# Changing a minibinder's side chains against a Bacillus protein

The target is a cytoplasmic protein from the Bacillus cereus group, or possibly one domain of it. Its binding site spans helices, strands and loops, mixing hydrophobic and charged side chains.

Target sequence: MKLTAKGSFEEVNEIMGMVGENKILKPKNVILEPSEDGDAFTLEITFQGEEAENNDNLSDNSIRYAIKCYEDGEFKGYYMQFNTKGIDVVPMRELAVIEDKAIAEERIKTLTEIHKIRPNHTHHFEIEEF

Starting binder, 93 residues: SSKIRVLIALEEIISALRNENKKGDKKEKKEVAKFLAKLLIIRFNIQQGMDLKKAVRKIKKVLSEAIDFYKDRDGDVVEFLKLMIKFLSKFDQ

This is the structural model for those sequences.
Amino acid sequence: MKLTAKGSFEEVNEIMGMVGENKILKPKNVILEPSEDGDAFTLEITFQGEEAENNDNLSDNSIRYAIKCYEDGEFKGYYMQFNTKGIDVVPMRELAVIEDKAIAEERIKTLTEIHKIRPNHTHHFEIEEF
Amino acid sequence: SSKIRVLIALEEIISALRNENKKGDKKEKKEVAKFLAKLLIIRFNIQQGMDLKKAVRKIKKVLSEAIDFYKDRDGDVVEFLKLMIKFLSKFDQ
């Protein structure tokens, strides 16, 4: 069985995320090719057939958390992303990345470790229940 | 866990390169789309159980290619990519 899609980066990224987390069907092969101008992507996923499911990542709707970001002791906002210009924040947690506690804690560890490599400022992060 | 940390770092890399891809010239859009496609495939393979050390080495190869592309275009992108390679290097030991 094959899944085929053509679309924007955002569209194929979403499809790949959903299929990658799905354990019911086992992918055999994946092909992703950008168009010549880079504006579109063609996705093809070939499946091996139905597998026994393991969908344990669907079982829990635990409390969700935002990440508060501080730079040199000053609150800057809620974590949205990390990019080439630094940590992007938003003023309202409803606009921020919201995730379960385990993932938020690993993200804090990751951001902390990265910023120990980059020497400019002291960064501090706290989780906040959403 | 090491898998979750690698996936978080990879998501940050993908997001950052997508932001550059959106605002880039025609050549940048074409080349960065190739880097993004490779990174999405690696992320997919990690989610499907690829050996993490192998996956990290593949990520670092893509980042090195991206550094070569950006080294005469955008020093901030180069420094970001070097930072991420340094962070990821602790997971391919």

None of these binders has been made or tested; structures and binding effects alike are predictions. Each mutant is built on and compared with the reference, the best design so far. Changed residues belong to the binder, and their contact partners to the target.

## M84F

M84, in helix 4, rests against target I114. Does M84F make a better binder?

Prediction: No, it's no different. Phenylalanine keeps I114 and reaches target F82, but apparently either hydrophobic side chain serves.

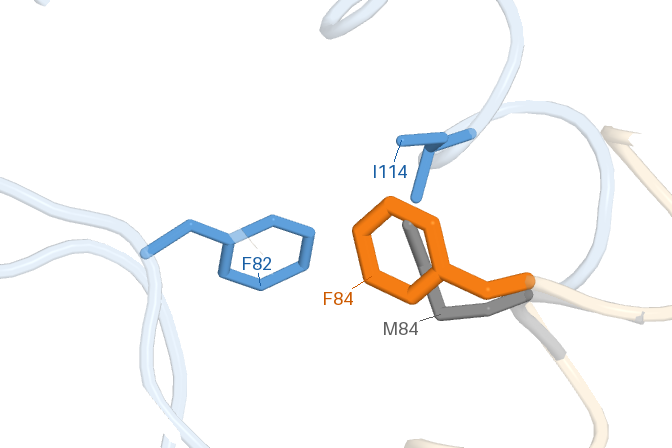
M84F beside target F82 and I114, with the old side chain gray, the new orange and target residues blue. These views use one predicted model apiece and draw its polar contacts as dashes; the discussion ignores those that don't recur across predictions.

## A37L + F80V

A37 (helix 2) touches target L32; F80 (helix 4) covers F82, N83 and T84. Is binding better after A37L + F80V, or not?

Prediction: It's worse. Leucine adds contacts, but valine loses N83, and binder E12 loses hydrogen bonds. Crowding at 37 or lost coverage at 80 could be responsible.

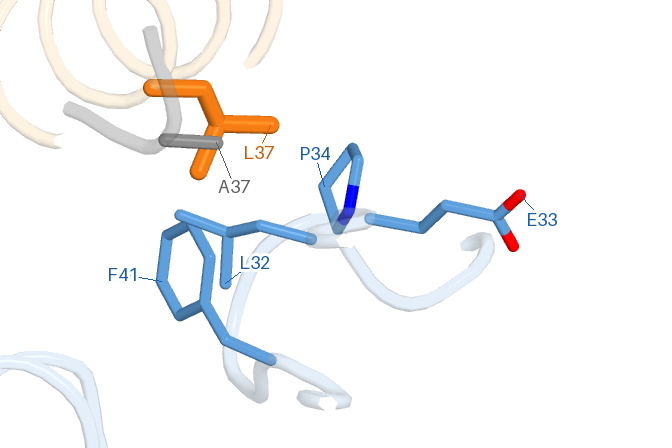
A37L with target L32, E33, P34 and F41.

## E12L

E12 (helix 1) hydrogen-bonds to target Y79 and the F82 backbone, and pairs with R107. What is your best estimate: does E12L strengthen, weaken or preserve binding?

Prediction: Preserves it. Leucine lies against target F82 and L111, so hydrophobic packing may offset the lost polar bonds.

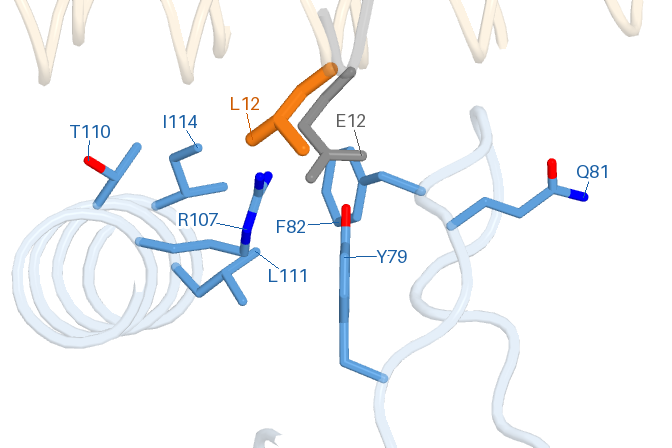
E12L with target Y79, F82, R107 and L111.

## K29W + K30Q

These helix 2 lysines only graze the target loop around G38. Does K29W + K30Q help or hurt?

Prediction: Neither. Tryptophan hydrogen-bonds to the G38 backbone and meets F41, while glutamine touches D37. These contacts seem to add little.

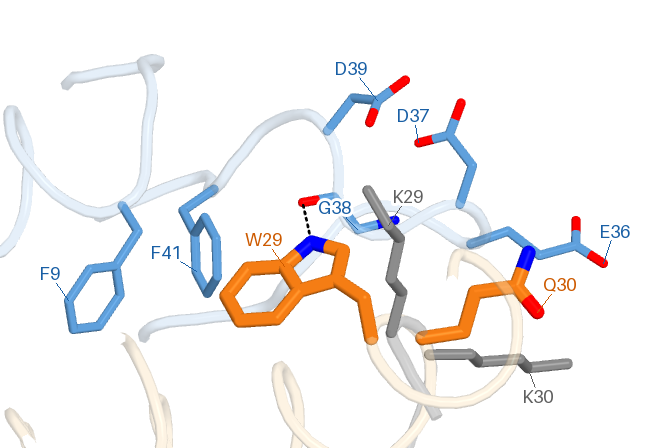
K29W + K30Q with target D37, G38 and F41.

## F80Y

F80 lies across target F82, N83 and T84. Does F80Y make a better binder?

Prediction: Yes, it does, and this mutant becomes the reference. Tyrosine keeps the ring's packing and adds a hydrogen bond to the target F82 backbone, the likely source of the gain.

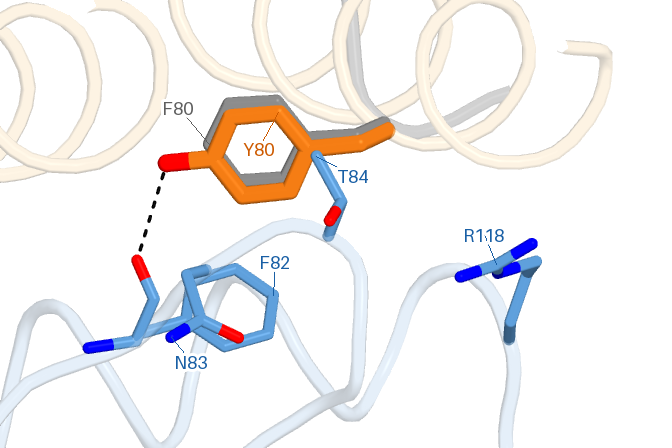
F80Y with target F82, N83 and T84.

## R18M + R43F

R18 (helix 1) touches target F9 and forms a salt bridge with E10; R43 (helix 2) hydrogen-bonds to N13. Is binding better after R18M + R43F?

Prediction: No, it's worse. Methionine keeps the packing without the charge, and phenylalanine finds no lasting partner. Either polar loss could matter.

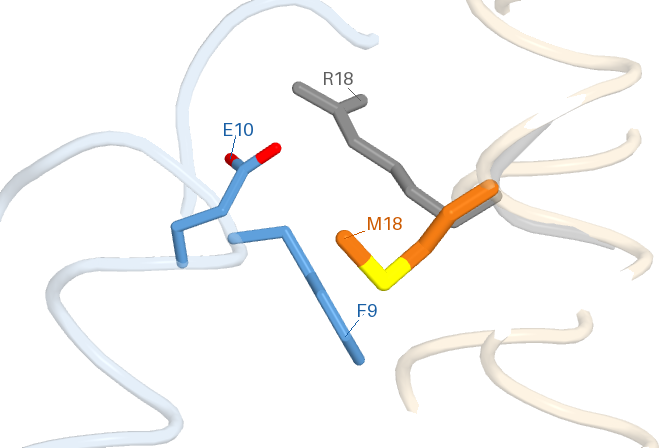
R18M with target F9 and E10.

## L40Y + R43H

L40 (helix 2) nestles among target F9, N13, M16 and L32, near the bonds from binder R43 to N13. Would you expect L40Y + R43H to strengthen, weaken or preserve binding?

Prediction: Weakens it greatly. Tyrosine hydrogen-bonds to N13 but loses M16 and L32, and histidine disengages. The larger, more polar ring probably fits this hydrophobic patch poorly, though losing arginine may contribute.

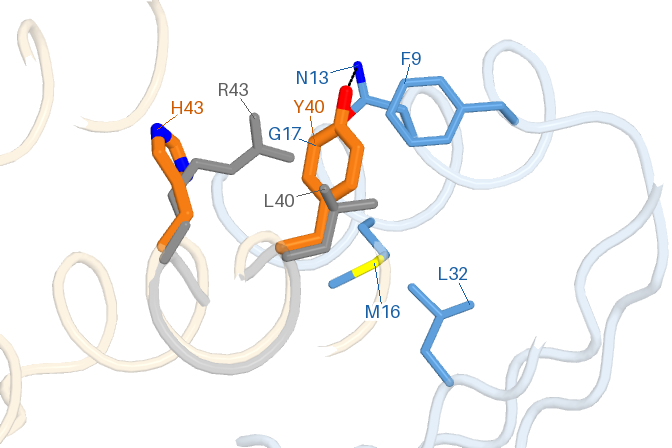
L40Y + R43H with target F9, N13, M16 and L32.

## E12S + K86E

E12 bonds to target Y79, F82 and R107; K86 (helix 4) leans on I117. Does E12S + K86E help or hurt?

Prediction: Helps, and both changes join the reference. Serine keeps only a contact with F82, while binder E11 takes over R107. The new glutamate pairs with target R118. Better charge matching is plausible, but neither change is isolated.

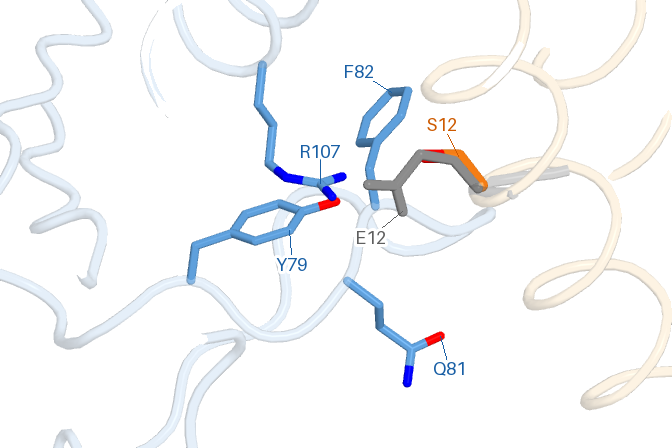
E12S with target Y79, F82 and R107.

## R18M + I41L

R18 pairs with target E10; I41 (helix 2) touches L32. Does R18M + I41L make a better binder?

Prediction: No, it's no different. The salt bridge goes, and leucine adds target V30. Unless these effects cancel, R18M is tolerated, which points to R43F as the earlier liability.

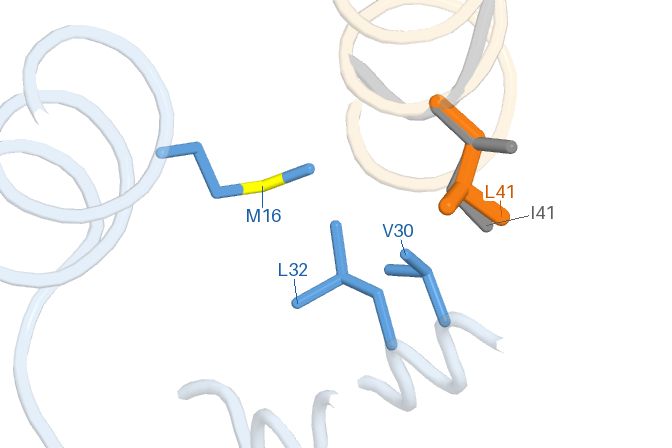
I41L with target M16, V30 and L32.

## N21H + F87Y

N21 (helix 1) brushes target G38; F87 (helix 4) sits on T110, E113 and I114. Is binding better after N21H + F87Y, or not?

Prediction: Better, yes, and both changes carry forward. Histidine hydrogen-bonds to the G38 backbone and touches F41. Tyrosine retains the packing and hydrogen-bonds to T110. Each pairs a ring with a polar group, and either may explain the gain.

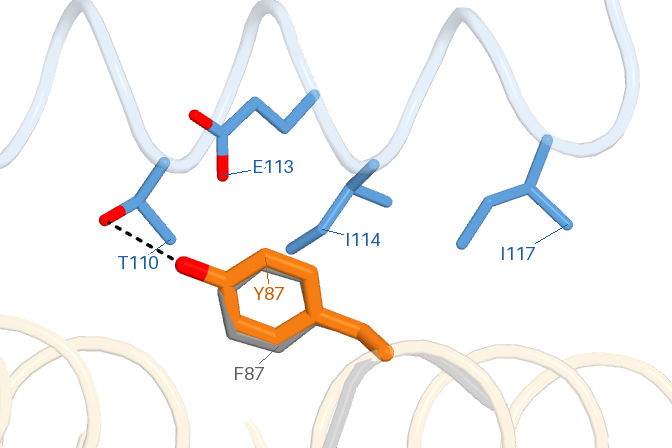
F87Y with target T110, E113 and I114.

## S12D + Q48K

S12 touches target F82; Q48 (helix 2) meets P27 and hydrogen-bonds to the G20 backbone. By your estimate, does S12D + Q48K strengthen, weaken or preserve binding?

Prediction: Weakens it. Aspartate bonds to target Y79 and takes R107 from binder E11, while lysine gains backbone hydrogen bonds. The contacts don't explain the decline, though stripping water from charged groups can be costly.

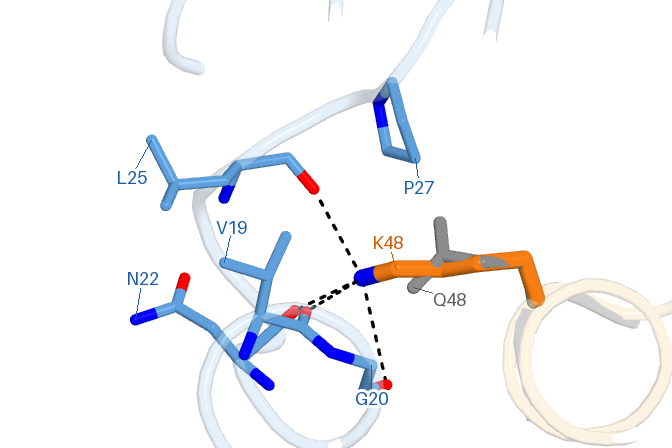
Q48K with target V19, G20, N22, L25 and P27.

## I14L + N19W

In helix 1, I14 touches target F9 and N19 hydrogen-bonds to Q81. Does I14L + N19W help or hurt?

Prediction: Neither. Leucine keeps F9 and tryptophan makes no consistent contact, suggesting the Q81 bond is dispensable.

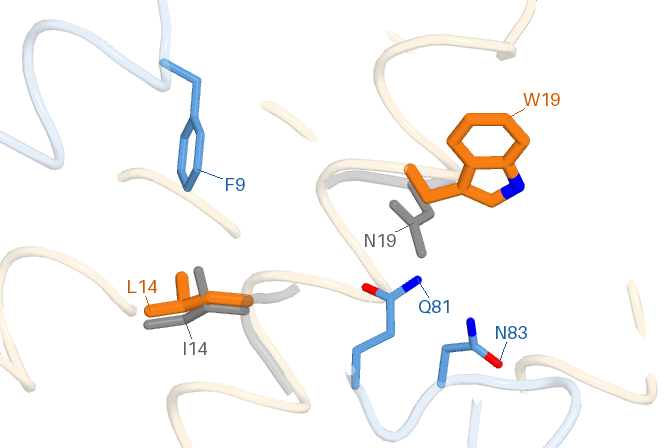
I14L + N19W with target F9, Q81 and N83.

## A33T + E86A

A33 (helix 2) fits against target P34, G38 and F41; E86 pairs with R118. Does A33T + E86A make a better binder?

Prediction: No, a worse one. Threonine adds a hydrogen bond to the G38 backbone, but binder H21 loses F41 and alanine cannot pair with R118. The missing salt bridge is a plausible cause, as is crowding at 33.

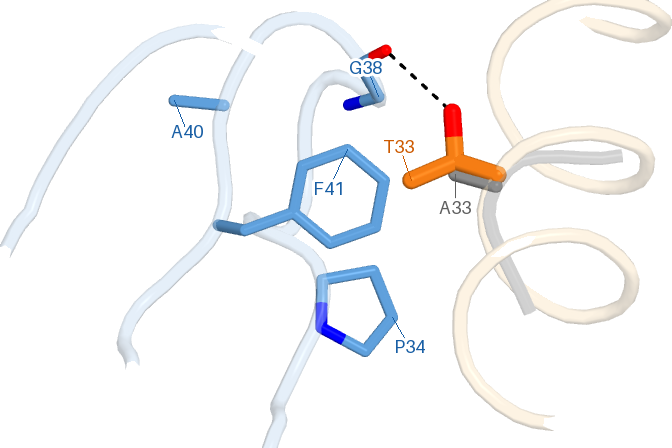
A33T with target P34, G38 and F41.

## K29R

K29 skims the target's acidic D37–D39 loop. Is binding better after K29R?

Prediction: Not better; unchanged. Arginine pairs with D39, but a salt bridge at the interface's edge may be worth little.

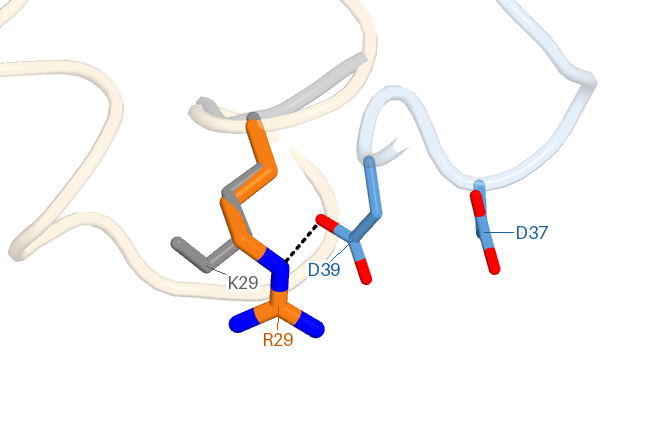
K29R with target D37 and D39.

## Q47K + D76E

Q47 (helix 2) touches target G20; D76 (helix 4) hardly reaches T84. Should Q47K + D76E strengthen, weaken or preserve binding?

Prediction: Preserves it. Lysine loses G20, while glutamate pairs with target K85. The effects may be small or may cancel.

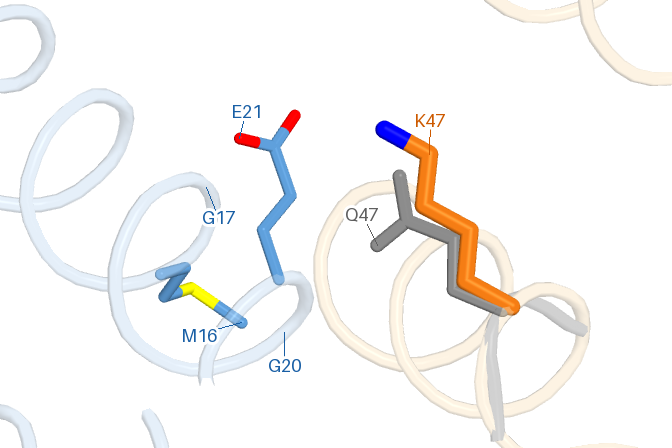
Q47K with target G17, G20 and E21.

## I8L

I8 (helix 1) lies against target E106, R107 and T110. Does I8L help or hurt?

Prediction: Neither. Leucine loses T110, as does the hydrogen bond from binder Y87, which now touches I117. A similar hydrophobic side chain seems sufficient at 8.

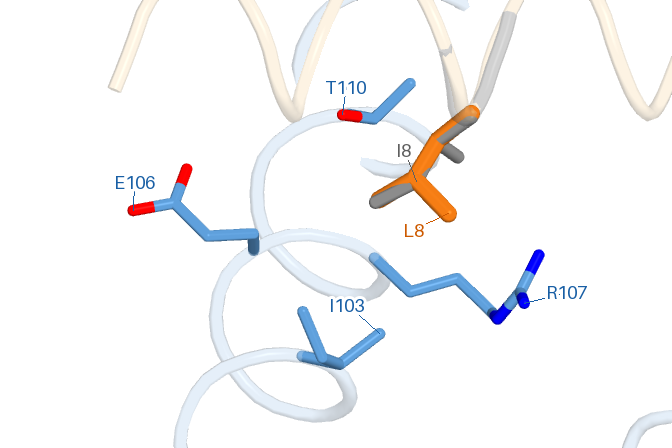
I8L with target E106, R107 and T110.

## S1I + K82M

S1, at the binder's tip, hydrogen-bonds through its backbone to target E106; K82 (helix 4) just reaches R118. Does S1I + K82M make a better binder?

Prediction: No, a worse one. The E106 bond disappears and methionine finds no steady partner. The lost bond may matter, as may leaving hydrophobic side chains exposed.

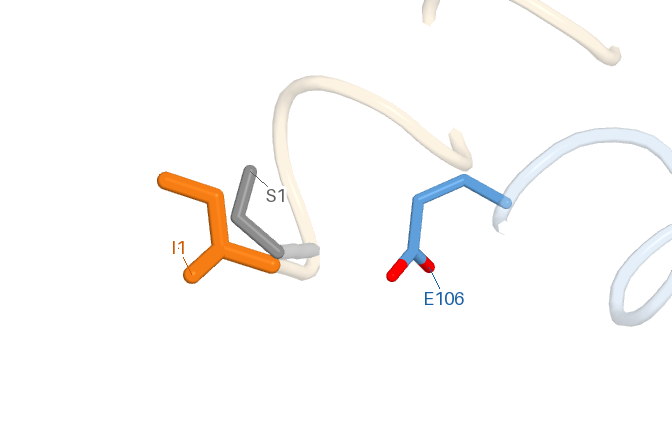
S1I with target E106.

## K90M

K90 (helix 4) forms a salt bridge with target E113. Is binding better after K90M, or not?

Prediction: Not better; unchanged. Methionine scarcely meets E113, which binder R5 also pairs with, perhaps making the lysine redundant.

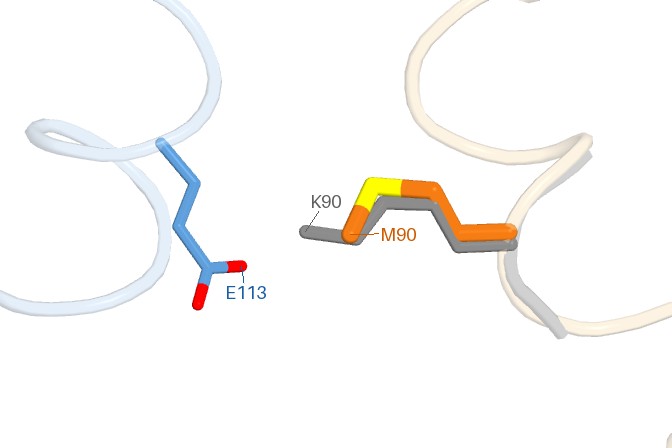
K90M with target E113.

## I8N + D76L

I8 packs against target E106, R107 and T110; D76 lies near T84. What is your best estimate: does I8N + D76L strengthen, weaken or preserve binding?

Prediction: Weakens it greatly. Asparagine hydrogen-bonds to T110 but loses E106, binder I4 loses I103, and leucine stays unengaged. Since I8L is tolerated, polarity at 8 is a likely culprit, though D76L may share the blame.

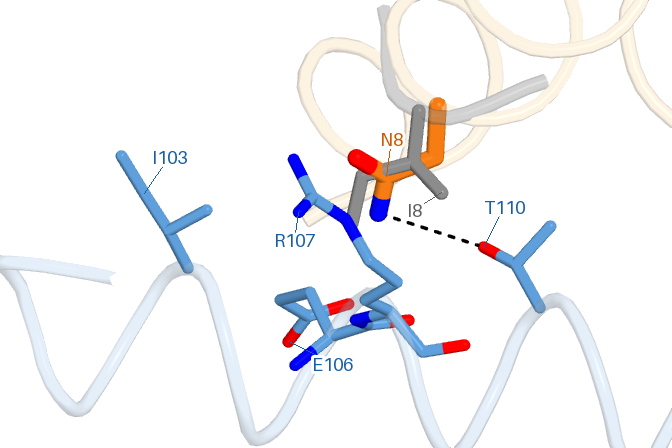
I8N with target I103, E106, R107 and T110.

## The best design

The final reference carries E12S + N21H + F80Y + K86E + F87Y. It is predicted to bind far better than the starting design, with a confidently modelled interface.

Final sequence: SSKIRVLIALESIISALRNEHKKGDKKEKKEVAKFLAKLLIIRFNIQQGMDLKKAVRKIKKVLSEAIDFYKDRDGDVVEYLKLMIEYLSKFDQ

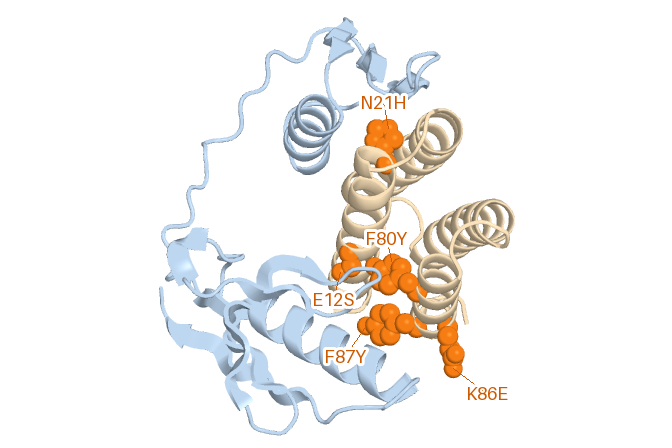
The final complex, with the target pale blue, the binder pale orange and changed side chains as orange spheres.

## What this target wants

The predictions favor hydrophobic packing in two regions. Binder L40 and F44 cover the patch around target M16, while I8, L83, M84 and Y87 line the target helix from E106 to R118. Similar hydrophobic replacements appear acceptable at binder positions 8, 14, 41 and 84.

They also favor rings that can hydrogen-bond. The clearest case is binder Y80, reaching the target F82 backbone. H21 and Y87 are supported only as a pair, as are the small S12 and the acidic E86 facing target R118. Binder R43 looks worth keeping opposite target N13.

The changes to avoid, each seen only in a double mutant, are polar side chains at binder positions 8 and 40, valine at 80, aspartate at 12, bulkier residues at 33 and 37, and hydrophobic residues at the scarcely engaged positions 1, 76 and 82. Extra contacts alone, such as those from position 29, bring no predicted gain.